A glutamate on a loop, just past the end of a helix, stands out at this site on an AsnC family transcriptional regulator from Ahrensia. Near it lie a histidine and a patch of β-strands bearing serine, glutamate, lysine and tyrosines. All structures and binding outcomes here were computed, not measured.

Target sequence (possibly one domain of the protein): MQCVFVQIRCKPGTGYEVADEIAKREIHSELYSTSGDYDLLMKMYLAEDKDIGKFINDHVLDIKGIERTYTTLTFKAF

Starting binder: SARRAAIRELLRSFIRRARRFLREAGKDEYARRAVEAGARIARNSRGLSVREVSLRLNSLLSRVSDGAARGEPVDYDQ

In silico complex, binder last:
């Protein structure tokens, strides 16, 4: 299994709607509102044989209100 | 009550996410134990807000998924 973090920047005024849609799609283990250049931080898990870029493109990027995502792969938890 | 219905929906969402993350990775025993532990959290939720139950279920999902990724025992009763 791969643990992946996705930072999400939302159009002004859409942050709650984007978070609600992520929750409805049930793609997250954890989801937070954050300060800084991004509005949301999502933690998620994928099977090792899954393409992370394809998954983000197919299941995240079509959510209305998302302007940009930044995906961080993890390789080892300490 | 509205609170009990909300907690049931949180549990259903948790179960679907646990099965998707863990079964897709071939971690069926971790998924089964996660479902049982999530049900205990929902059942033993007296005195917790709906938000507190949501956070506990999400934390459990991350702990089980991390343990499954490493092939390690999980403390399901945290």
């Amino acid at each position: 299994m791969q643990c992946v973090f996705v930072q999400i920047r939302c159009k002004p005024g859409t942050g709650y709607e984007v978070a609600d849609e992520i929750a409805k799609r049930e793609i997250h283990s954890e989801l937070y509102s954050t300060s800084g250049d991004y509005d949301l931080l999502m933690k998620m898990y994928l099977a090792e044989d899954k393409d992370i870029g394809k998954f983000i493109n197919d299941h995240v990027l079509d959510i209305k209100g998302i302007e940009r995502t930044y995906t961080t792969l993890t390789f080892k938890a300490f | 009550s509205a609170r009990r219905a909300a907690i049931r929906e949180l549990l259903r969402s948790f179960i679907r996410r646990a099965r998707r993350f863990l079964r897709e990775a071939g971690k069926d025993e971790y998924a089964r134990r996660a479902v049982e532990a999530g049900a205990r959290i929902a059942r033993n939720s007296r005195g917790l807000s709906v938000r507190e139950v949501s956070l506990r279920l999400n934390s459990l999902l991350s702990r089980v998924s991390d343990g499954a990724a490493r092939g390690e025992p999980v403390d399901y009763d945290q």

The starting binder met the target through helices 1 and 3. From helix 1, Ser13, Arg16, Arg17 and Arg20 gathered around that target glutamate, Glu26. From helix 3, Asn58, Leu61, Ser62, Ser65 and Asp66 lay across the strands around target Ser29 and Tyr45. Each mutant was made from the best binder so far, called the working design, and compared with it. Mutations always refer to the binder.

## Mutant 1: A25E+L61E

A25E+L61E was predicted to weaken binding greatly. Ala25 in helix 1 had rested against target Met1, and Leu61 in helix 3 against target Ser29. The model could not place the mutant reliably, leaving no new contacts to read. Burying a carboxylate is costly, so either glutamate may have been responsible.

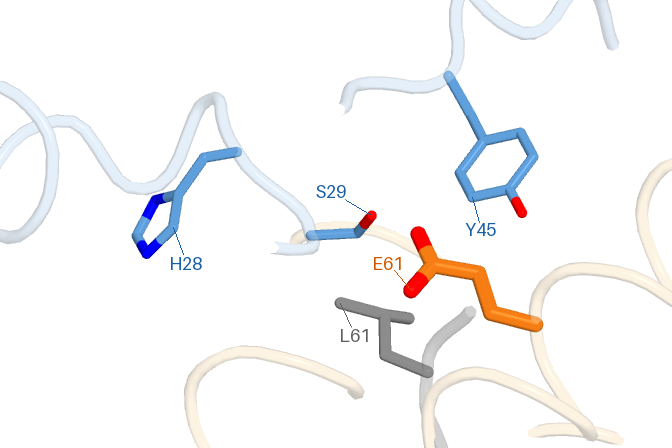
L61E near target His28, Ser29 and Tyr45, with the old side chain gray, the new one orange and target residues blue. Dashes in these pictures mark polar contacts in a single prediction; some don't hold up in repeat predictions, and the text doesn't count them.

## Mutant 2: S13E+R20Q+L22H+N58L

Predicted affinity fell sharply with S13E+R20Q+L22H+N58L, and no dependable binding mode emerged. Ser13 had hydrogen-bonded to target Glu26, and Arg20 to the backbone of target Arg25 and Glu26. Leu22 and Asn58 had touched target Met1 and Ser29, respectively. Adding an acid and removing a positive charge beside Glu26 probably hurt, though the four mutations could not be separated.

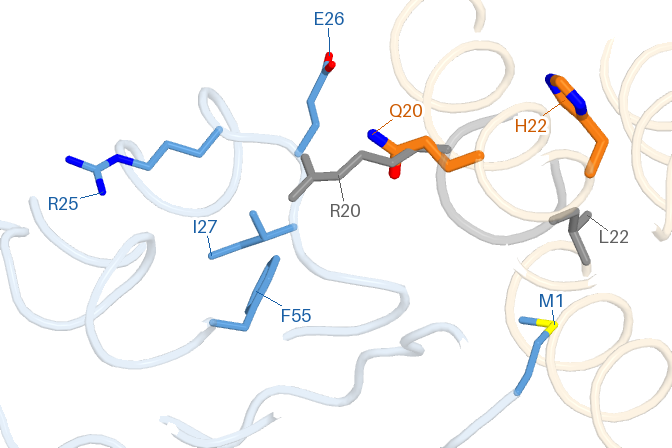
R20Q and L22H, overlaid on the earlier pose, near target Met1, Arg25, Glu26 and Ile27.

## Mutant 3: S13A+R17K+E24R+A25N

With S13A+R17K+E24R+A25N, the modelled interface deteriorated badly, and the binder's position became uncertain. Alanine lacks the hydroxyl that Ser13 had offered target Glu26. Arg17 had bonded to both the side chain and backbone of target His28, a bridge that lysine may struggle to reproduce despite its matching charge. Glu24 had only grazed target Ala47, while Ala25 had contacted target Met1.

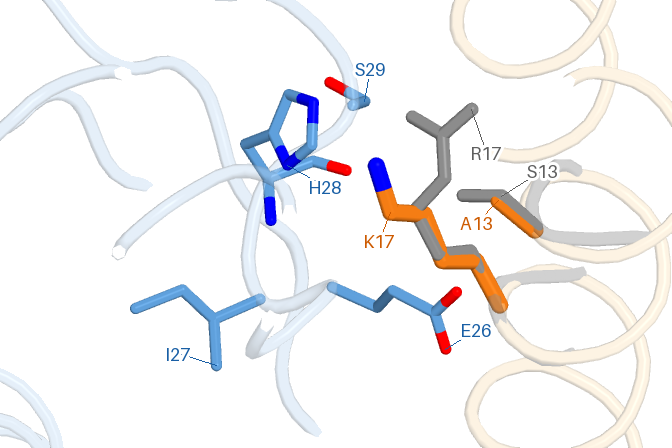
R17K and S13A, superimposed on the earlier pose, with target Glu26, Ile27, His28 and Ser29.

## Mutant 4: L61G+S65Q

L61G+S65Q made the binder far less likely to bind, by the model, which found no convincing pose. Leu61 had covered target Ser29, and Ser65 had sat against target Tyr45. Glycine removes the side chain and tends to destabilize helices, while glutamine needs more room than serine. Either could have unsettled helix 3.

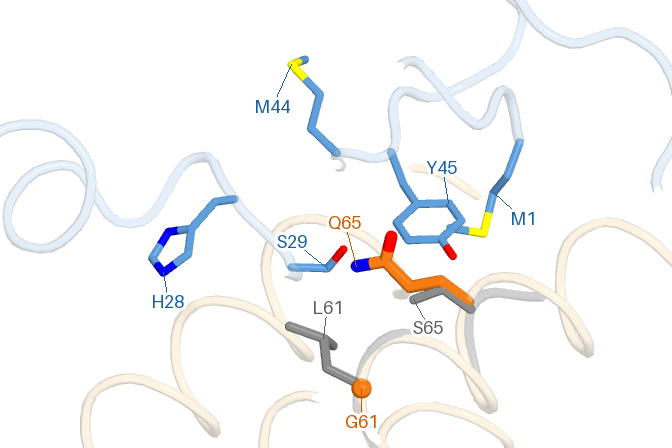
S65Q and L61G, placed on the earlier pose, near target Met1, His28, Ser29 and Tyr45.

## Mutant 5: E24Y+L61A

E24Y+L61A was predicted to be very harmful, again without a trustworthy complex. Alanine suits a helix but offers target Ser29 much less surface than leucine did. Since Glu24 had been marginal to the interface, losing Leu61 was the likelier cause, although the new tyrosine was not tested alone.

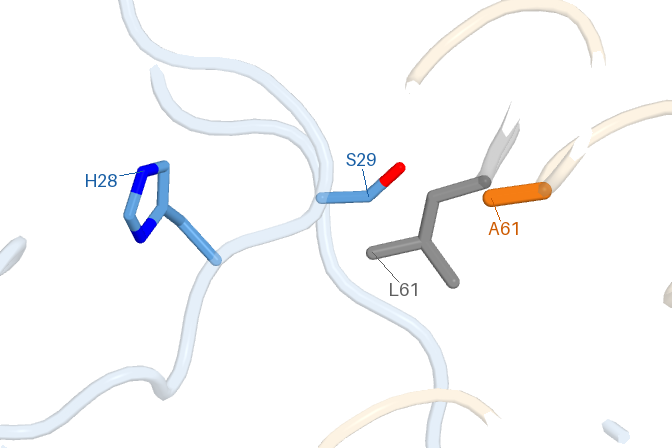
L61A beside target His28 and Ser29.

## Mutant 6: K27R+S54N

Predicted affinity increased with K27R+S54N. Arg27, in a binder loop, only brushed target Met1, as lysine had. Position 54 in helix 3 made no lasting target contact as either serine or asparagine. Binder Ser62 gained a contact with target Lys43, but the mutated residues' own contacts did not explain the improvement. This mutant became the working design.

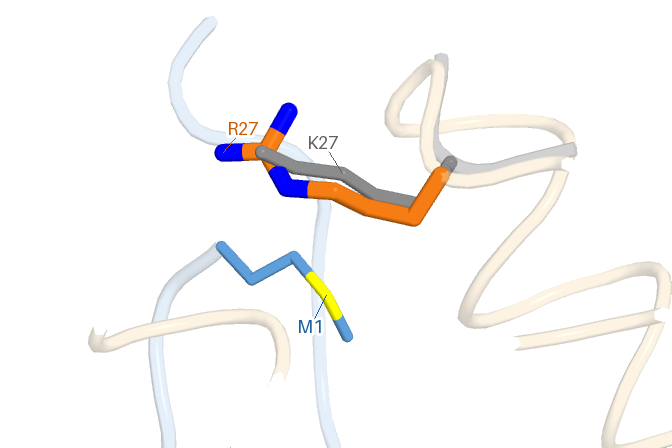
K27R next to target Met1.

## Mutant 7: R23E+R27K+S65L+A68S

R23E+R27K+S65L+A68S was predicted to strengthen binding. Leu65 kept the contact Ser65 had made with target Tyr45, and its larger nonpolar side chain plausibly suited the aromatic ring better, though S65L was not isolated. Position 23 stayed clear of the target, while the restored Lys27 and new Ser68 gave up faint contacts with target Met1.

Elsewhere, binder Asn58 reached target Glu30, and binder Phe21 lost contact with target His28, Ser29 and Tyr45. The working design now carried R23E+S54N+S65L+A68S relative to the start.

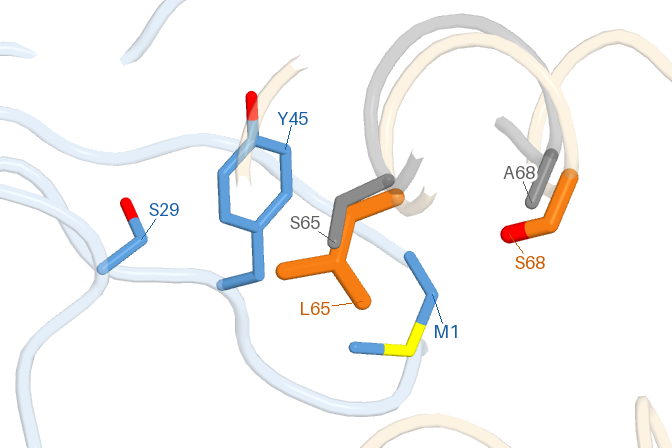
S65L and A68S with target Met1, Ser29 and Tyr45.

## Mutant 8: S62Q+L65F

The modelled interface deteriorated severely with S62Q+L65F, leaving no reliable pose. Ser62 had hydrogen-bonded to target Ser29 and Glu30 and shared a backbone hydrogen bond with target Tyr45. Glutamine can also form such bonds, but its length may have prevented the same close approach. Phenylalanine added further bulk where Leu65 had met Tyr45.

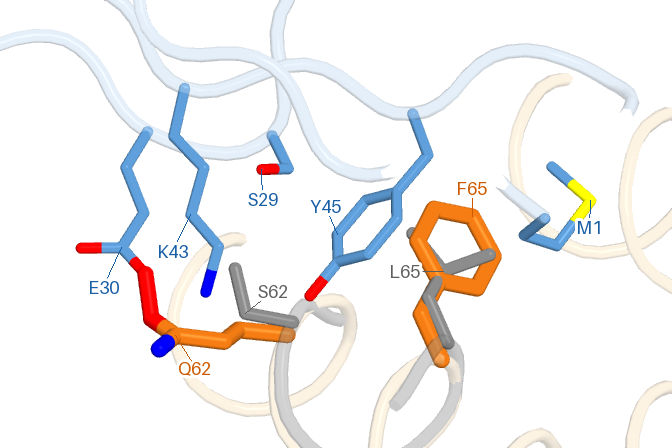
S62Q and L65F among target Ser29, Glu30, Lys43 and Tyr45.

## Mutant 9: S62Y+D66Y

S62Y+D66Y brought a large decrease in predicted affinity, and the model could not settle on an arrangement. Ser62 had nestled against target Glu30 and Tyr45, and Asp66, a helical turn away, had hydrogen-bonded to Tyr45. The new tyrosines offered hydroxyls, but their rings probably could not fit where these short side chains had been.

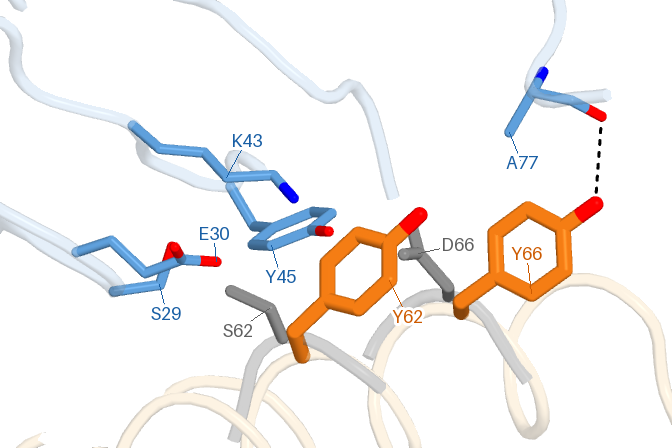
S62Y and D66Y facing target Ser29, Glu30, Lys43 and Tyr45.

## Mutant 10: A31L+V35I+L65T+A69L

By the model, A31L+V35I+L65T+A69L was much less likely to bind. Thr65 still touched target Tyr45, and Leu69 lay against both Tyr45 and target Met1, which Ala69 had only skimmed. However, the binder shifted, and its Phe21 lost contact with target Ile27.

Positions 31 and 35 in helix 2 had no steady target contact before or after, so any effect was presumably through the binder's fold. The added hydrophobic contacts did not make for a better predicted interface.

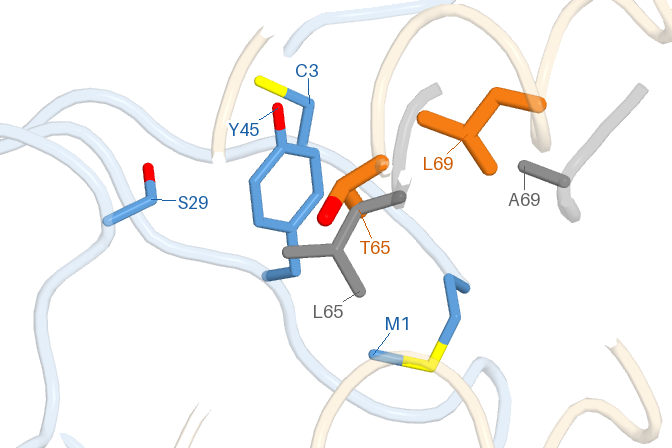
L65T and A69L near target Met1, Cys3, Ser29 and Tyr45.

## Mutant 11: A25S+S62T

A25S+S62T was predicted to weaken binding considerably. Thr62 still touched target Glu30 but lost the hydrogen bonds Ser62 had made with target Ser29, Glu30 and Tyr45. Binder Asn58 came away from target Ser29 and Glu30, and binder Arg17 lost a hydrogen bond to target His28.

Meanwhile, Ser25 lay more firmly against target Met1 than alanine had, joined by binder Leu22 and Leu65, and binder Phe21 regained target His28. These gains did not compensate. The pattern suggests that even threonine's extra methyl group disturbed the polar network, although A25S may have contributed.

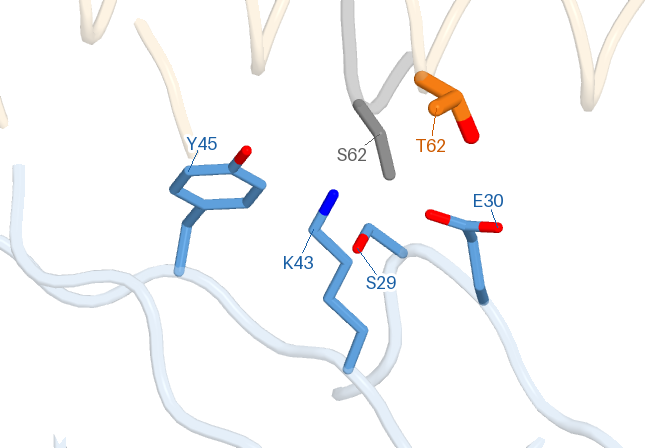
S62T with target Ser29, Glu30, Lys43 and Tyr45.

## Mutant 12: R17E+R20E

Predicted affinity dropped steeply for R17E+R20E, and the complex was no longer well defined. Arg17 had lain along target Glu26 and bonded to target His28, while Arg20 had bonded to the Glu26 backbone. Glutamates cannot donate hydrogen bonds as arginines do, and they probably repelled Glu26 as well.

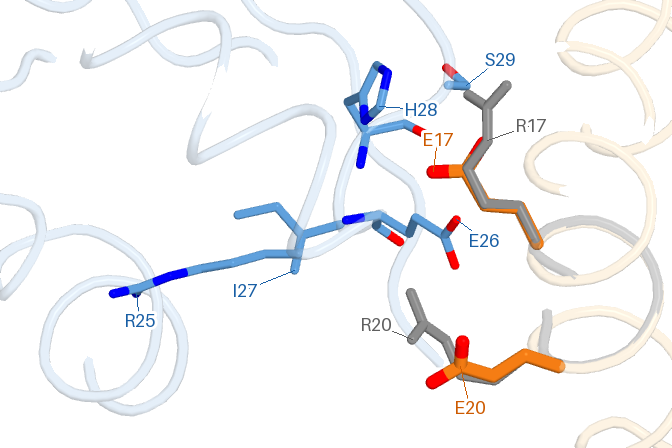
R17E and R20E, overlaid on the earlier pose, around target Arg25, Glu26, Ile27 and His28.

## Mutant 13: R16T+N58H+L61N+S62T

R16T+N58H+L61N+S62T was predicted to be strongly harmful and gave no credible pose. Threonine could not replace the salt bridge from Arg16 to target Glu26. The other mutations altered Asn58, Leu61 and Ser62, which together had covered target Ser29 and Glu30. With both helices changed, the loss could not be assigned to one mutation.

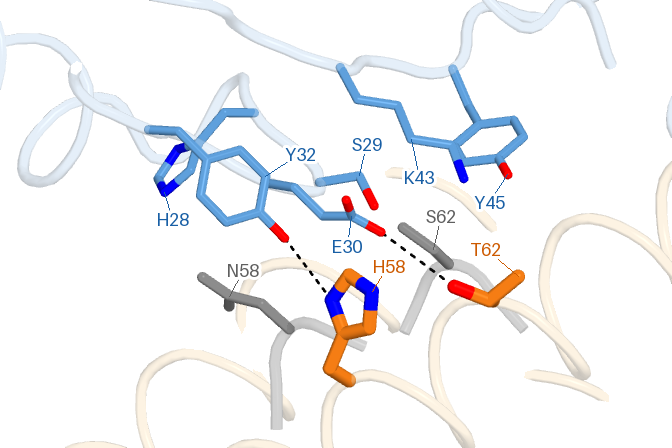
S62T and N58H near target Ser29, Glu30, Tyr32 and Tyr45.

## Mutant 14: R16K+L55A+N58H+L61M

Binding was predicted to be much weaker with R16K+L55A+N58H+L61M, whose placement was unresolved. Lysine kept the charge that Arg16 had presented to target Glu26, and methionine kept Leu61's nonpolar character over target Ser29, but both changed shape. Alanine cut back the side chain with which Leu55 had met target Tyr32, and histidine was bulkier than Asn58 beside target Glu30. Similar chemistry at positions 16 and 61 was not enough in this combination.

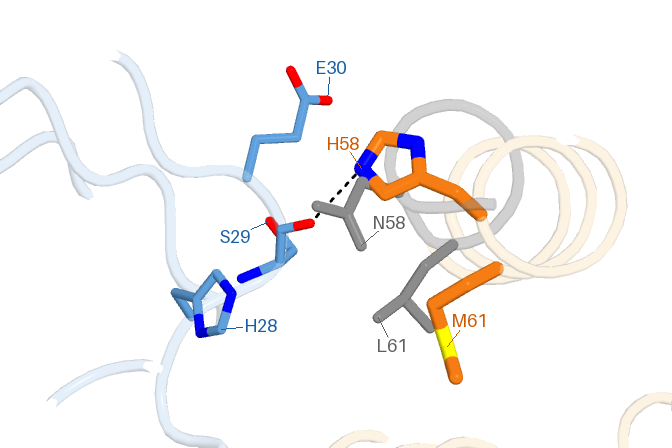
N58H and L61M against target His28, Ser29 and Glu30.

## Mutant 15: L65F+R70L

For L65F+R70L, the modelled interface worsened greatly, with no stable placement found. Leu65 had leaned on target Tyr45, whereas Arg70 had only glanced off target Ala77. As in mutant 8, a rigid phenylalanine ring may have fitted poorly beside Tyr45, though losing the arginine's charge could also have mattered.

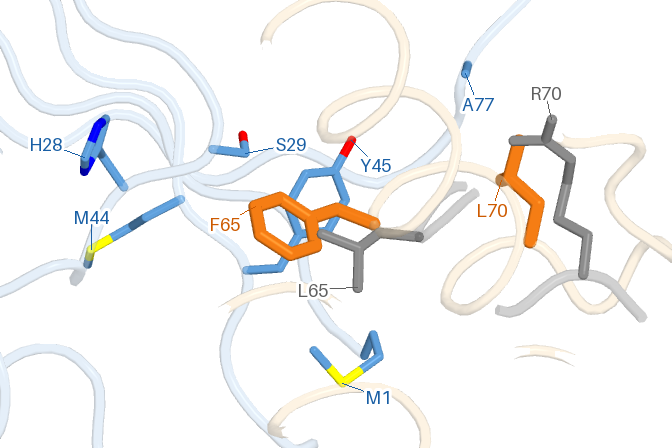
L65F and R70L, set on the earlier pose, near target Met1, Tyr45 and Ala77.

## Mutant 16: S13H+D66V

S13H+D66V left the binder far less likely to bind, according to the model, and its pose was in doubt. Ser13 had hydrogen-bonded to target Glu26, and Asp66 to target Tyr45, at opposite ends of the interface. Valine has no polar side-chain atoms to continue that bond, and histidine may not match serine's short reach.

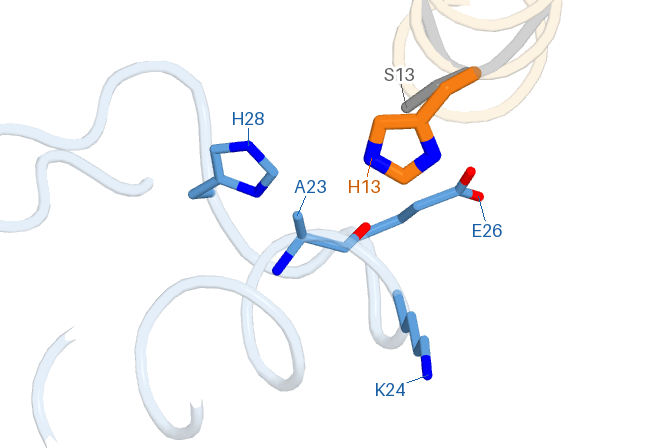
S13H, superimposed on the earlier pose, beside target Lys24, Glu26 and His28.

## Mutant 17: S13R+R51P+N58R+S62T

A large fall in predicted affinity followed S13R+R51P+N58R+S62T, and the model offered no firm pose. The new arginines replaced small residues next to target Glu26 and Glu30, where their charge looked suitable but their size may not have been. S62T again altered the serine bonded to target Ser29 and Glu30. Arg51 had made no persistent target contact, but proline could have distorted helix 3.

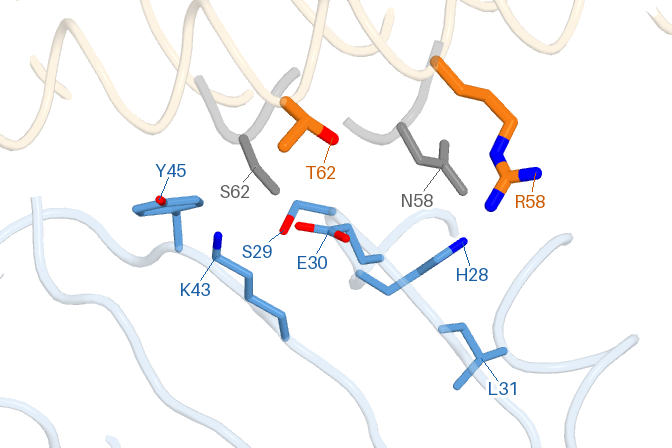
S62T and N58R with target Ser29, Glu30, Lys43 and Tyr45.

## Mutant 18: S13K+R20H+L65R+D66N

S13K+R20H+L65R+D66N was predicted to weaken binding severely, and its contacts could not be established. Near target Glu26, a long lysine replaced the hydrogen-bonding Ser13, and a shorter histidine replaced Arg20. At target Tyr45, nonpolar Leu65 became charged and Asp66 lost its charge. The latter pair may have been unfavorable close to target Lys43.

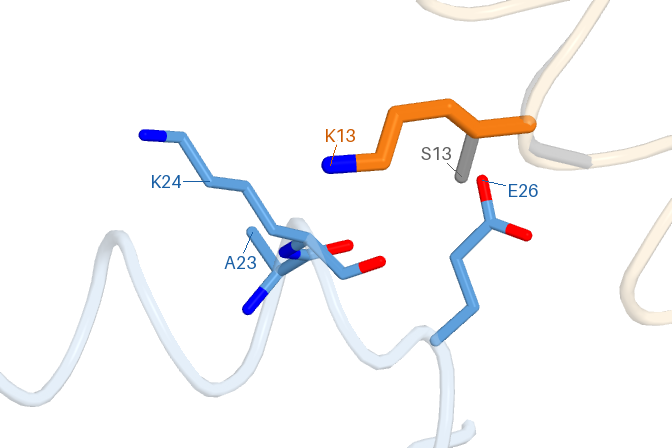
S13K, placed on the earlier pose, near target Ala23, Lys24 and Glu26.

## The resulting design

Mutant 7 was the best design overall. It differed from the start by R23E+S54N+S65L+A68S, had higher predicted affinity, and formed an interface that was modelled with confidence.

Final sequence: SARRAAIRELLRSFIRRARRFLEEAGKDEYARRAVEAGARIARNSRGLSVREVNLRLNSLLSRVLDGSARGEPVDYDQ

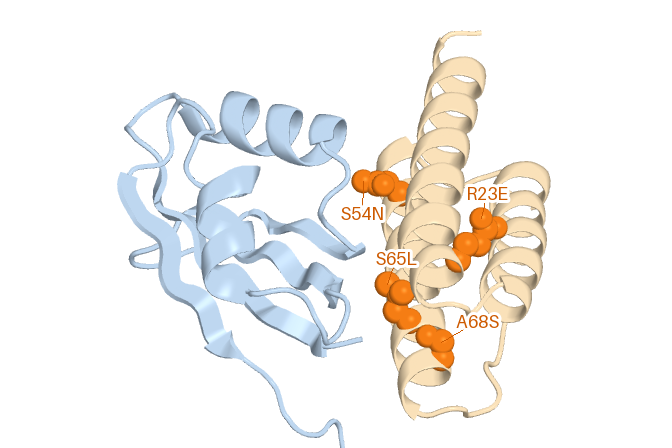
The whole final complex, with the target pale blue, the binder pale orange and side chains that differ from the start as orange spheres.

## What the predictions favor

Every mutant combined several mutations, so preferences at single positions are inferences. On binder helix 1, the predictions favor hydrogen-bond donors and positive charge around target Glu26 and His28: a small Ser13, Arg16 for the salt bridge, and Arg17 and Arg20 reaching the target backbone. Phe21 adds nonpolar contact with target Ile27.

On binder helix 3, they favor a compact polar center flanked by leucines. Ser62 bonds to target Ser29, Glu30 and Tyr45, with Asn58 beside it and Asp66 also bonding to Tyr45. Leu55, Leu61 and Leu65 cover target Tyr32, Ser29 and Tyr45, respectively.

The predictions argue against acids facing target Glu26, anything larger than serine at binder positions 13 and 62, replacing Leu61 or the interface arginines, and phenylalanine or arginine at position 65. They also give no support for gaining contact with target Met1 at the expense of the hydrogen bonds around binder Ser62.